# Side-chain replacements in a minibinder against transcription elongation factor GreAB

The target is transcription elongation factor GreAB from Oceanospirillales.

Target sequence: MNKKQLTDQIVSQLQADLEVNIEAANEAREAAVHDESVPETQYDTLGLEASYLAQGQSKRVEELEMNLADYRNMIMREFDQSTALGLSALVTLENEQGEEKHLFIGPAGGGIHIDFESYTVIVITPEAPIGAALIGRHCGDSVALPQGEFEITAVS

Starting binder sequence: MEEKEFSKEIKEILRKQKEKAKERIKDEWSFNEDDFDDAWEEFIELAAKSPIVKLLLKKSKKNGDGKKLLKNFLYNLALTVIKEKLKEKEKKKK

Structure prediction before any mutation:
């Protein structure tokens, strides 16, 4: 798998998510201009709750902008059996049943699934439990995850 | 439109997205299923009270592109809000 193509797909997904937020804000603004019936008293009763959701929206946009910047600034590294896992590692895990997991250790975008040719890659971050368990390990190491015991069988 | 009616519509729009959000968050965090269900319901209630969501919901009824936009917007927003609520619930348990 070409890791540049993988990160391009991750970035494309983050950009699409950001554009959804921008378009939704524009559509809401347009609707508000045409709808004079929003009552000021509703304004008083919904202030804290509306503020909380608006904070969530603003936080999402900030996260996406930071995530895109993180990928622009990330240094793509190459990993082999002698290299400790870190950012930009593409990792294959395998359990005793032969079930495989393909993980990319990215600076952001945790939980994104990228379908790449014959398998799916899941993005994880170093701050997540799975990422924290992998950082510093090497190919051949075993890791205990919530889903069970896995071995690191490939790195790139 | 009343808050309960908005909540029902938002739940319908996001019917399949609840499980998608759960699976995506599970890939990074361990969480109690009941905590996720609570956080999801809290998010739906917040969304139903949001003037912005109400306006987008009205617009979404005029065309299918508006409905897809609202769904994707709410799903993206849910990912941030649910994660924050799960982090808060985890801190309180420690």
């Amino acid at each position: 798998m070409n890791k540049k193509q993988l990160t391009d797909q991750i970035v494309s997904q983050l950009q699409a998510d950001l554009e959804v937020n921008i378009e939704a804000a524009n559509e809401a603004r347009e609707a508000a201009v045409h709808d004079e019936s929003v009552p000021e008293t509703q304004y008083d009763t919904l202030g804290l709750e509306a503020s909380y959701l608006a904070q969530g929206q603003s936080k999402r946009v900030e996260e996406l902008e930071m995530n895109l910047a993180d990928y622009r600034n990330m240094i793509m590294r190459e990993f082999d059996q002698s290299t400790a896992l870190g950012l930009s590692a593409l990792v294959t895990l395998e359990n005793e049943q032969g079930e495989e997991k393909h993980l990319f250790i990215g600076p952001a975008g945790g939980g994104i699934h990228i379908d790449f040719e014959s398998y799916t890659v899941i993005v994880i971050t170093p701050e997540a439990p799975i990422g924290a368990a992998l950082i510093g390990r090497h190919c051949g190491d075993s890791v205990a995850l919530p889903q069970g015991e896995f071995e690191i069988t490939a790195v790139s | 439109m009343e808050e309960k009616e908005f909540s029902k519509e938002i739940k319908e729009i996001l019917r399949k997205q609840k499980e998608k959000a759960k699976e995506r968050i599970k890939d990074e965090w361990s969480f109690n299923e009941d905590d996720f269900d609570d956080a999801w319901e809290e998010f739906i209630e917040l969304a139903a009270k949001s003037p912005i969501v109400k306006l987008l919901l009205k617009k979404s009824k005029k065309n299918g592109d508006g409905k897809k936009l609202l769904k994707n917007f709410l799903y993206n927003l849910a990912l941030t809000v649910i994660k924050e609520k799960l982090k808060e619930k985890e801190k309180k348990k420690k």

All structures and binding effects described here are computed, not measured.

Variant 1. The binder receives Leu69→Gln, Lys85→Ile and Glu88→Lys. Leu69 rests against the target's Glu23, Ala24 and Glu27, while the other two only graze its Tyr52. The takeaway is that predicted binding deteriorates sharply. No reliable bound arrangement emerges. A polar amide may be a poor substitute for leucine against this helix, but the three replacements cannot be judged separately.

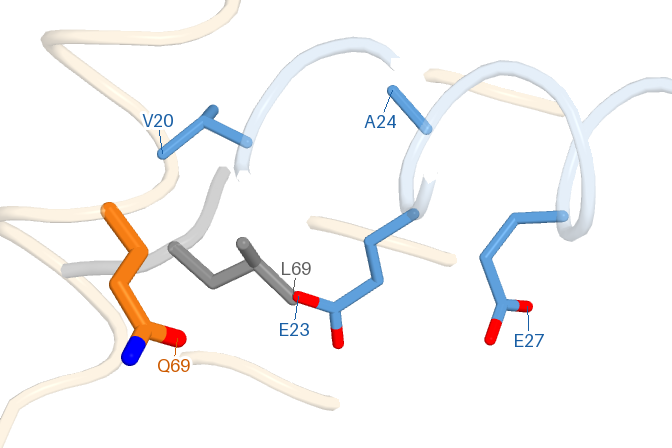
Leu69→Gln beside target Val20, Glu23, Ala24 and Glu27, with the old side chain gray, the new one orange and target residues blue. Here and below, any dashes link polar atoms that lie close in one sampled model; the text counts only contacts that most of the models share.

Variant 2. Leu46→Ile alters a binder side chain that lies against the target's Tyr52. The modelled grip on the target is looser than before. Ile46 reaches both Tyr52 and Leu53, but the binder's Phe43 loses its own contact with Leu53. Branching closer to the backbone probably disturbs the way these neighbors share the hydrophobic patch.

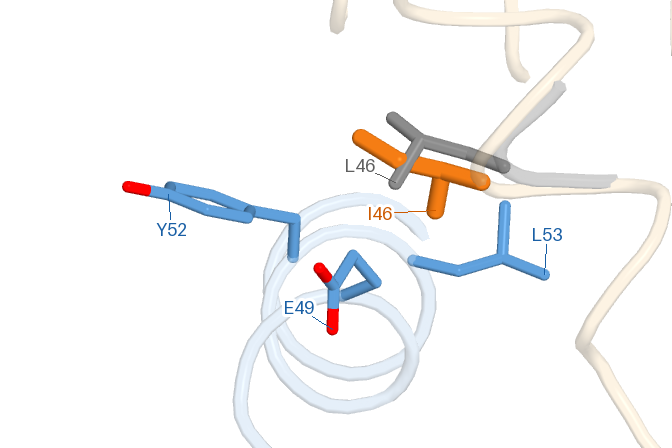
Leu46→Ile with target Glu49, Tyr52 and Leu53.

Variant 3. In the binder's first helix, Asp27→Trp replaces a residue that hydrogen-bonds to the target's His113 and touches Ile122. This variant likely ranks above the parent sequence as a binder. Trp27 spreads over target Leu103, Ile122, Ile124 and Ile130, and the binder's Asn76 gains a hydrogen bond to target Asp17. Covering these nonpolar side chains with an indole ring appears to outweigh the lost bond to His113. The variant becomes the parent sequence.

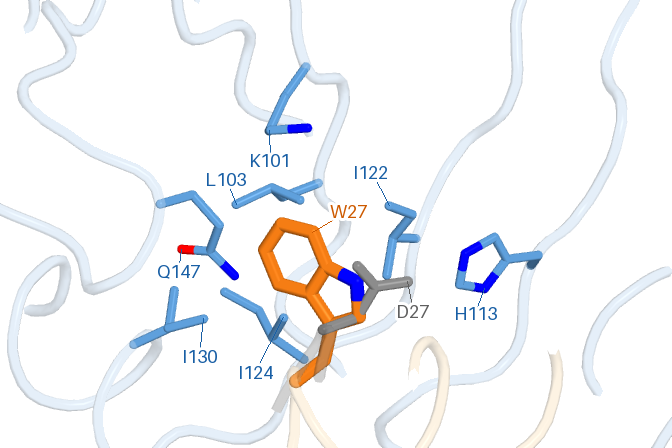
Asp27→Trp with target Leu103, His113, Ile122, Ile124 and Ile130.

Variant 4. Leu77→Phe changes a residue of the binder's fourth helix that sits against target Leu53, Gly56 and Gln57. The computed result is a steep decline in binding. Phe77 retains only Leu53, and the binder shifts, losing the target contacts of Phe43 and Leu46 and the salt bridge from Lys58 to target Asp35. The shallow space over Gly56 probably accepts leucine but not a rigid ring.

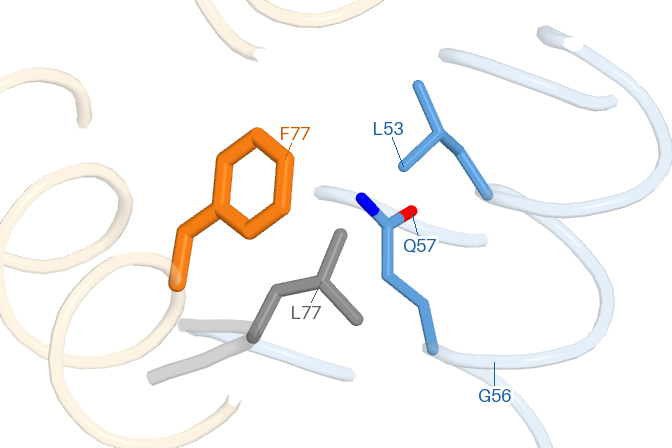
Leu77→Phe with target Leu53, Gly56 and Gln57.

Variant 5. Arg24→Phe removes a binder arginine that lies against target Gly111 and Ile112, close to the similarly charged Arg60. The variant's predicted grip is far looser than before. Phe24 contacts Gly110 and Gly111 instead, and the backbone hydrogen bond between binder Asn76 and target Arg60 disappears. Any relief of charge repulsion seems to count for less than arginine's reach and flexibility along this strand.

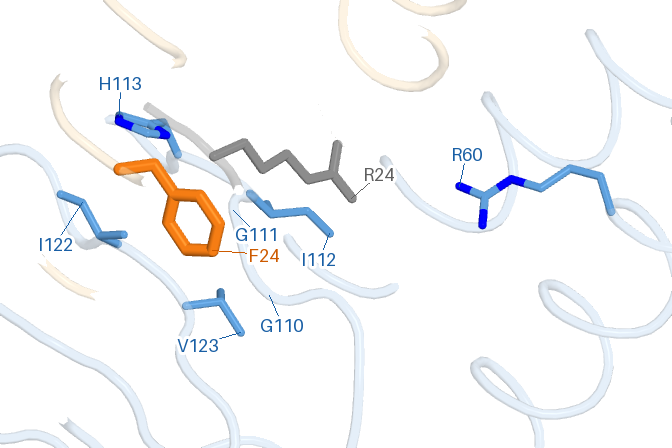
Arg24→Phe with target Arg60, Gly110, Gly111 and Ile112.

Variant 6. Asn76→Leu replaces a binder amide that hydrogen-bonds to target Asp17 and Arg60. The variant likely ranks alongside the parent sequence, which is retained. Leu76 leans on Asp17 and Val20, while binder Phe73, Leu77 and Thr80 lose some contact with the target. The hydrogen bonds may be worth little at a site where water competes for them, or nonpolar contact may make up the difference.

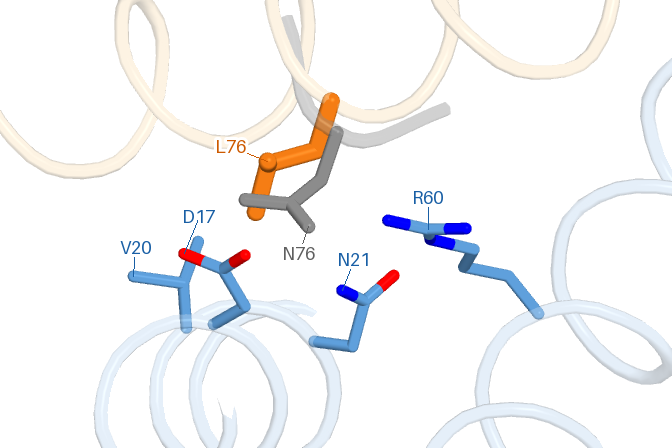
Asn76→Leu with target Asp17, Val20 and Arg60.

Variant 7. Glu28→Asn, Pro51→Arg and Asn76→Gln are made together. The binder's Glu28 touches target Gly110, Pro51 touches target Leu46, and Asn76 bonds to Asp17 and Arg60. Predicted binding holds steady, and the replacements are not kept. Asn28 adds a hydrogen bond to the Gly110 backbone, Arg51 meets target Tyr43, and Gln76 preserves both polar partners. A salt bridge also forms between binder Lys83 and target Glu63. The contacts do not explain why these additions bring no net gain.

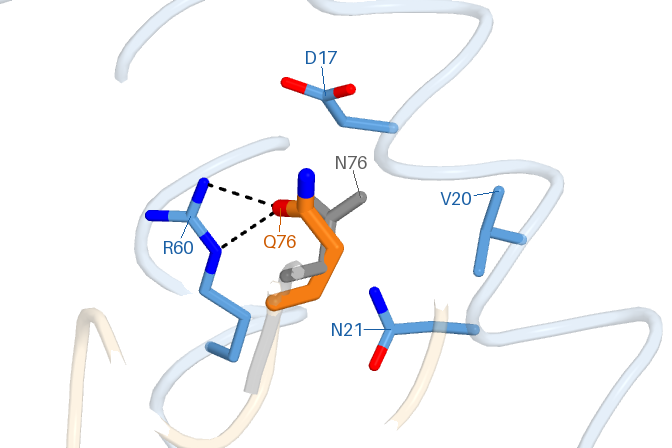
Asn76→Gln with target Asp17, Val20 and Arg60.

Variant 8. Phe73→Leu shrinks a binder side chain that spans target Asn21, Ala24 and Gln57. The computed grip is looser than before. Leu73 keeps Asn21 and Ala24 but falls short of Gln57. Farther along the helix, Leu77 parts from target Leu53, and Glu84 no longer rests on target Lys59. The broad ring is probably needed to fill this space and seat the helix.

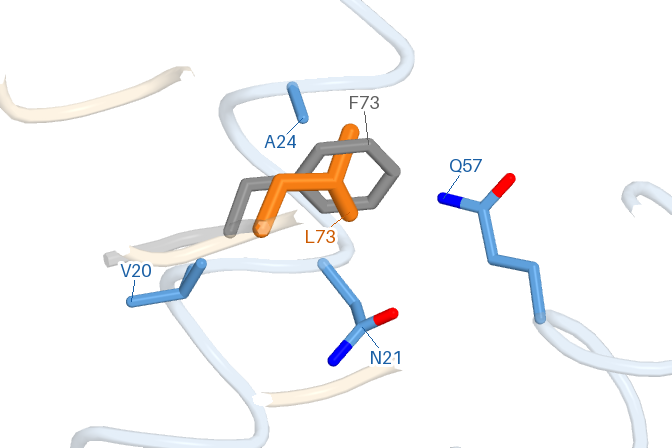
Phe73→Leu with target Asn21, Ala24 and Gln57.

Variant 9. The binder receives Ala21→Val, Ser30→Glu and Pro51→Arg. Ala21 has no lasting target contact, Ser30 brushes target Pro129, and Pro51 touches target Leu46. The variant likely ranks above the parent sequence. Val21 and Glu30 engage the target no more than their predecessors, while Arg51 lies against target Glu40. Binder Trp27 and Leu79 gain contact with target His113 and Arg60, respectively, though Asn76 loses its bond to Asp17. Arginine may suit its acidic neighbor, but it also appears in variant 7 without net benefit, so the credit stays with the group. All three replacements carry forward.

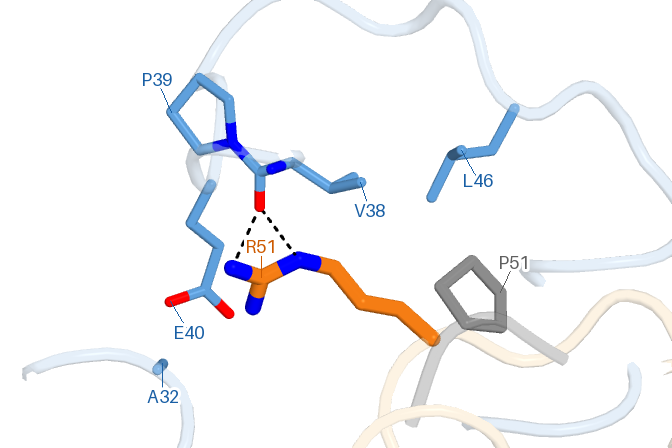
Pro51→Arg with target Val38, Pro39, Glu40 and Leu46.

Variant 10. Asp34→Glu, Arg51→Thr and Asn76→Gln come next. The binder's Asp34 makes no persistent target contact, Arg51 adjoins target Glu40, and Asn76 touches target Asp17 and bonds to Arg60. In the prediction, binding is essentially unchanged, so the parent sequence stands. Glu34 remains disengaged, Thr51 only skims target Gln42, and Gln76 hydrogen-bonds to both Asp17 and Arg60. Either Arg51 contributes little or the other replacements offset its loss.

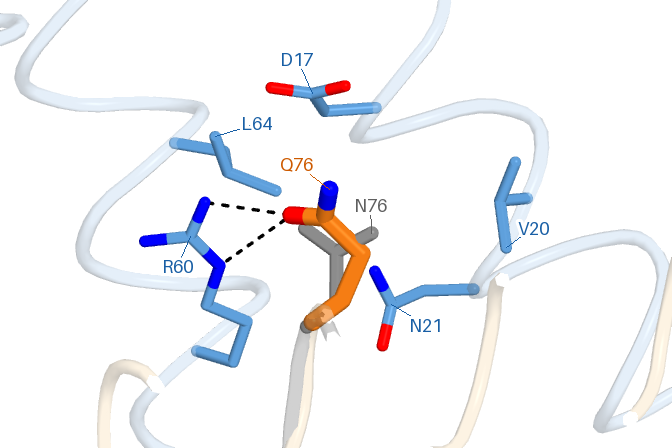
Asn76→Gln with target Asp17, Arg60 and Leu64.

Variant 11. This variant combines Leu55→Ile, Leu79→Tyr and Glu88→Tyr. The binder's Leu55 covers target Ala28, Ala31 and Ala32, Leu79 rests on Arg60, and Glu88 hydrogen-bonds to Tyr52. The modelled grip is no tighter or looser than before, and the parent sequence is kept. Ile55 gives up Ala32, Tyr79 stays on Arg60, and Tyr88 leaves the interface. Binder Lys58, Lys59 and Glu84 lose salt bridges, while Lys83 gains one. Such exposed charge pairs may matter only modestly.

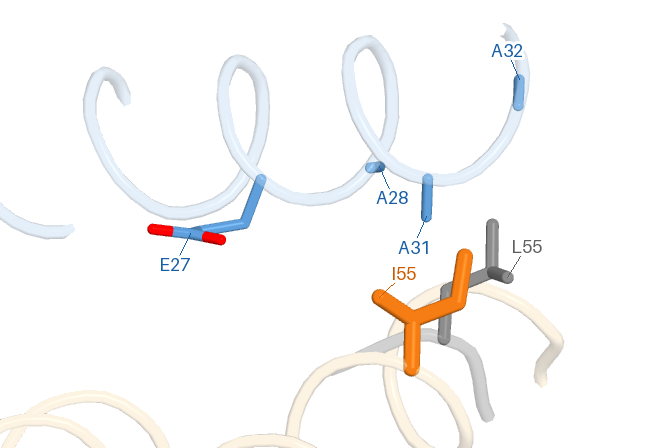
Leu55→Ile with target Ala28, Ala31 and Ala32.

Variant 12. The replacements are Glu28→Ser, Glu30→Lys and Phe43→Asn. In the parent sequence, these residues touch target Gly110, graze Pro129 and rest on Leu53, respectively. The variant likely ranks far below that sequence. Ser28 keeps Gly110 and adds a backbone hydrogen bond with target Thr125, but Lys30 and Asn43 scarcely reach target Glu127 and Tyr52. The binder's Leu46 also loses Leu53. Uncovering that hydrophobic side chain is a plausible cause, although this variant does not isolate it.

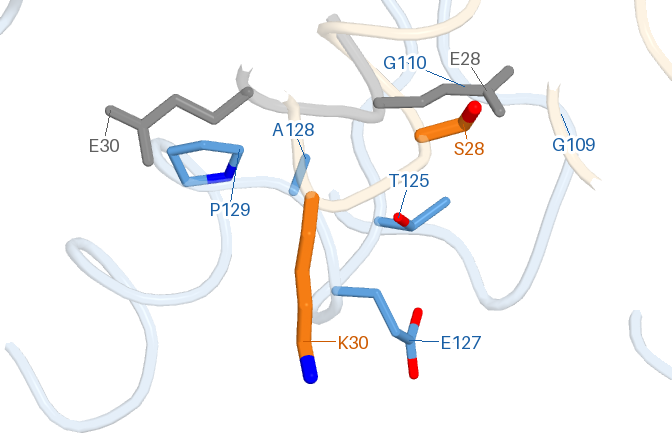
Glu28→Ser and Glu30→Lys with target Gly110, Thr125, Glu127 and Pro129.

Variant 13. The binder receives Leu56→Glu, Thr80→Lys and Val81→Leu. Leu56 sits on target Ala24, Glu27 and Ala28. Thr80 touches Lys59 and Arg60 and hydrogen-bonds to Glu63, while Val81 lightly meets Tyr52, Leu53 and Gly56. The takeaway is a large loss of predicted binding. Lys80 forms a salt bridge with Glu63 and Leu81 rests on Tyr52, but Glu56 brings a negative charge next to target Glu27. Nearby, binder Leu55 loses Ala28 and Ala31, and Lys58 loses Asp35. Repulsion in place of nonpolar packing is a reasonable suspect, though the other replacements may contribute.

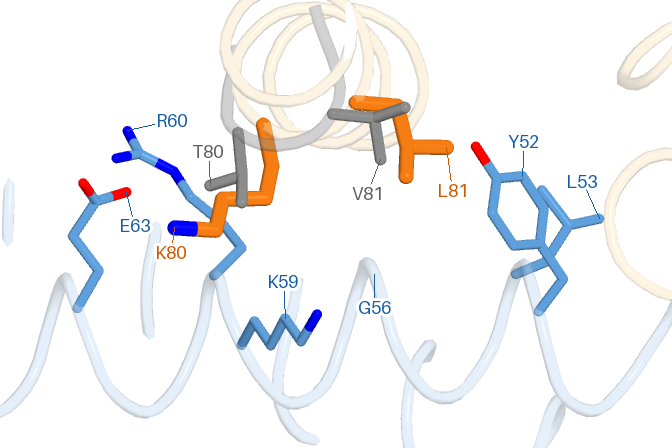
Thr80→Lys and Val81→Leu with target Tyr52, Lys59, Arg60 and Glu63.

Variant 14. Glu28→Asn, Asn72→Lys and Asn76→Gln alter binder residues that contact, in turn, target Gly110, Val20, and the Asp17 and Arg60 pair. The predicted grip is tighter than before. Asn28 hydrogen-bonds to the Gly110 backbone, Lys72 stays on Val20, and Gln76 bonds to both Asp17 and Arg60. Binder Glu30 settles against target Pro129, and Lys83 pairs with target Glu63. Lys72 may complement the acidic helix it faces, but it is never tested alone, and the two amides brought no net gain in variant 7. The whole set enters the parent sequence.

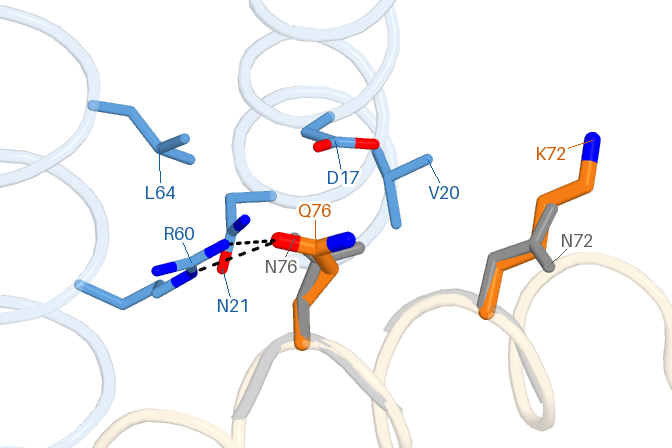
Asn76→Gln and Asn72→Lys with target Asp17, Val20 and Arg60.

Variant 15. Ile52→Ala trims a binder side chain that only just reaches target Ala28 and Gln57. The variant likely ranks level with the parent sequence and is not adopted. Ala52 touches target Leu48 instead. The isoleucine's glancing contacts apparently add little.

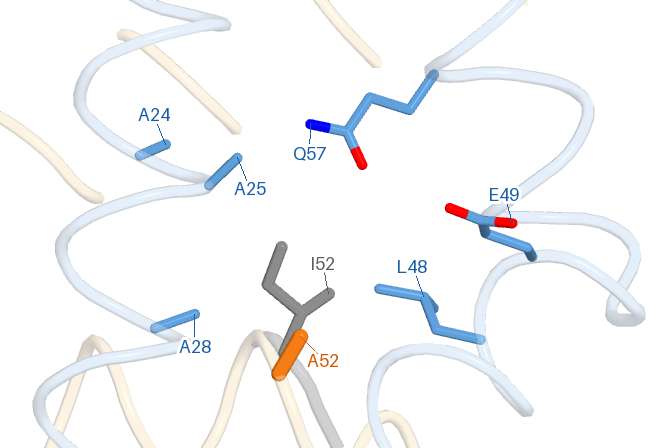
Ile52→Ala with target Ala28, Leu48 and Gln57.

Variant 16. Glu2→Ser, Glu3→Leu and Phe6→Ile change the binder's amino-terminal end, where none of the three residues has steady contact with the target. Computed binding deteriorates greatly. The new residues also stay clear of the target, yet binder Trp27 loses target Gly111 and Ile124, and binder Leu46 loses Leu53. Direct contacts cannot explain this, though altered packing within the binder might.

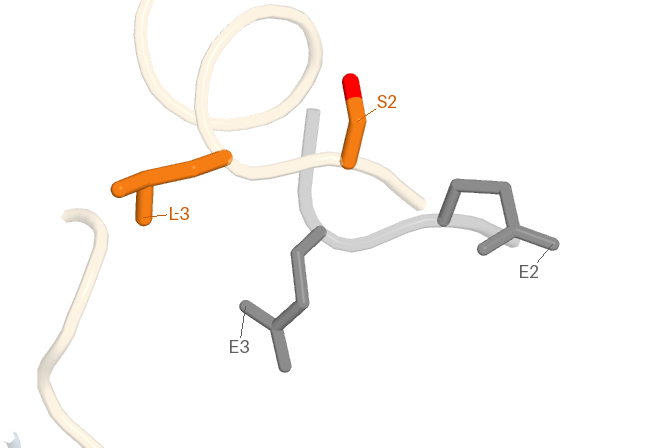
Glu3→Leu and Glu2→Ser, with no target residue near enough to be drawn.

Variant 17. Phe43→Met replaces the ring in the binder's second helix that rests on target Leu53. The modelled grip is much looser than before. Met43 finds no stable target contact, and binder Trp27, Glu30 and Gln76 lose packing against target Gly111, Pro129 and Arg60, respectively. Like asparagine in variant 12, methionine fails to hold Leu53, which suggests that the ring's shape matters as well as its nonpolar character.

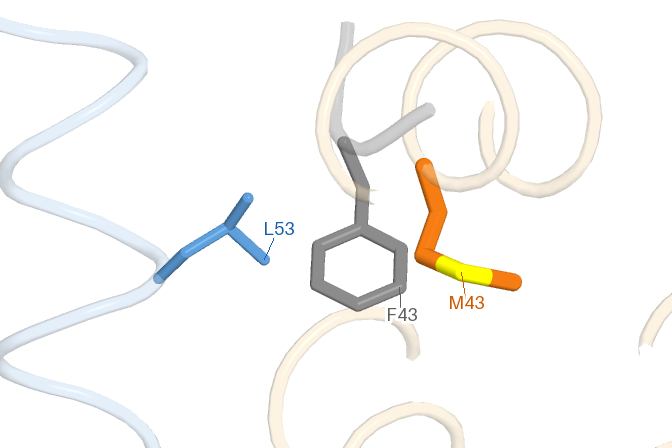
Phe43→Met with target Leu53.

The best design overall is variant 14, which carries Ala21→Val, Asp27→Trp, Glu28→Asn, Ser30→Glu, Pro51→Arg, Asn72→Lys and Asn76→Gln. It is predicted to bind far better than the starting binder, with a confidently modelled interface.

Final binder sequence: MEEKEFSKEIKEILRKQKEKVKERIKWNWEFNEDDFDDAWEEFIELAAKSRIVKLLLKKSKKNGDGKKLLKKFLYQLALTVIKEKLKEKEKKKK

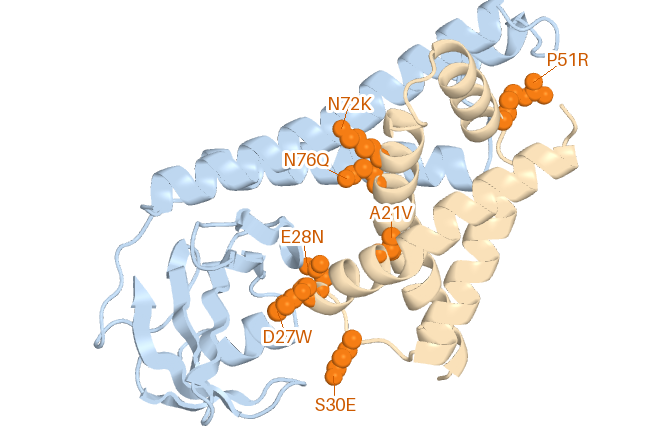
The final complex, with the target pale blue, the binder pale orange and side chains that differ from the start as orange spheres.

The predictions favor a binder with closely fitted hydrophobic anchors. Tryptophan at binder position 27, the only replacement to improve predicted binding on its own, covers the target's Ile122, Ile124 and Ile130. Against the target's helices, the preferred binder residues are Phe43, Leu46 and Leu77 around Leu53, and Phe73 across Ala24 and Gln57. Binder Leu56 and Leu69, which face target Ala24 and Glu27, also appear worth keeping, though the evidence comes from combined replacements.

Around these anchors, the predictions favor arginine over phenylalanine at binder position 24, beside target Gly110 and Gly111. Asn28, Lys72 and Gln76 are supported as a set, as are Val21, Glu30 and Arg51. Binder positions 52 and 76 tolerate change, and 51, 55 and 79 seem to as well. The changes to avoid are a bulky ring at binder position 77, isoleucine at 46, loss of the rings at 43 and 73, and probably an acid facing target Glu27. Even residues away from the interface, such as those at the binder's amino terminus, warrant caution.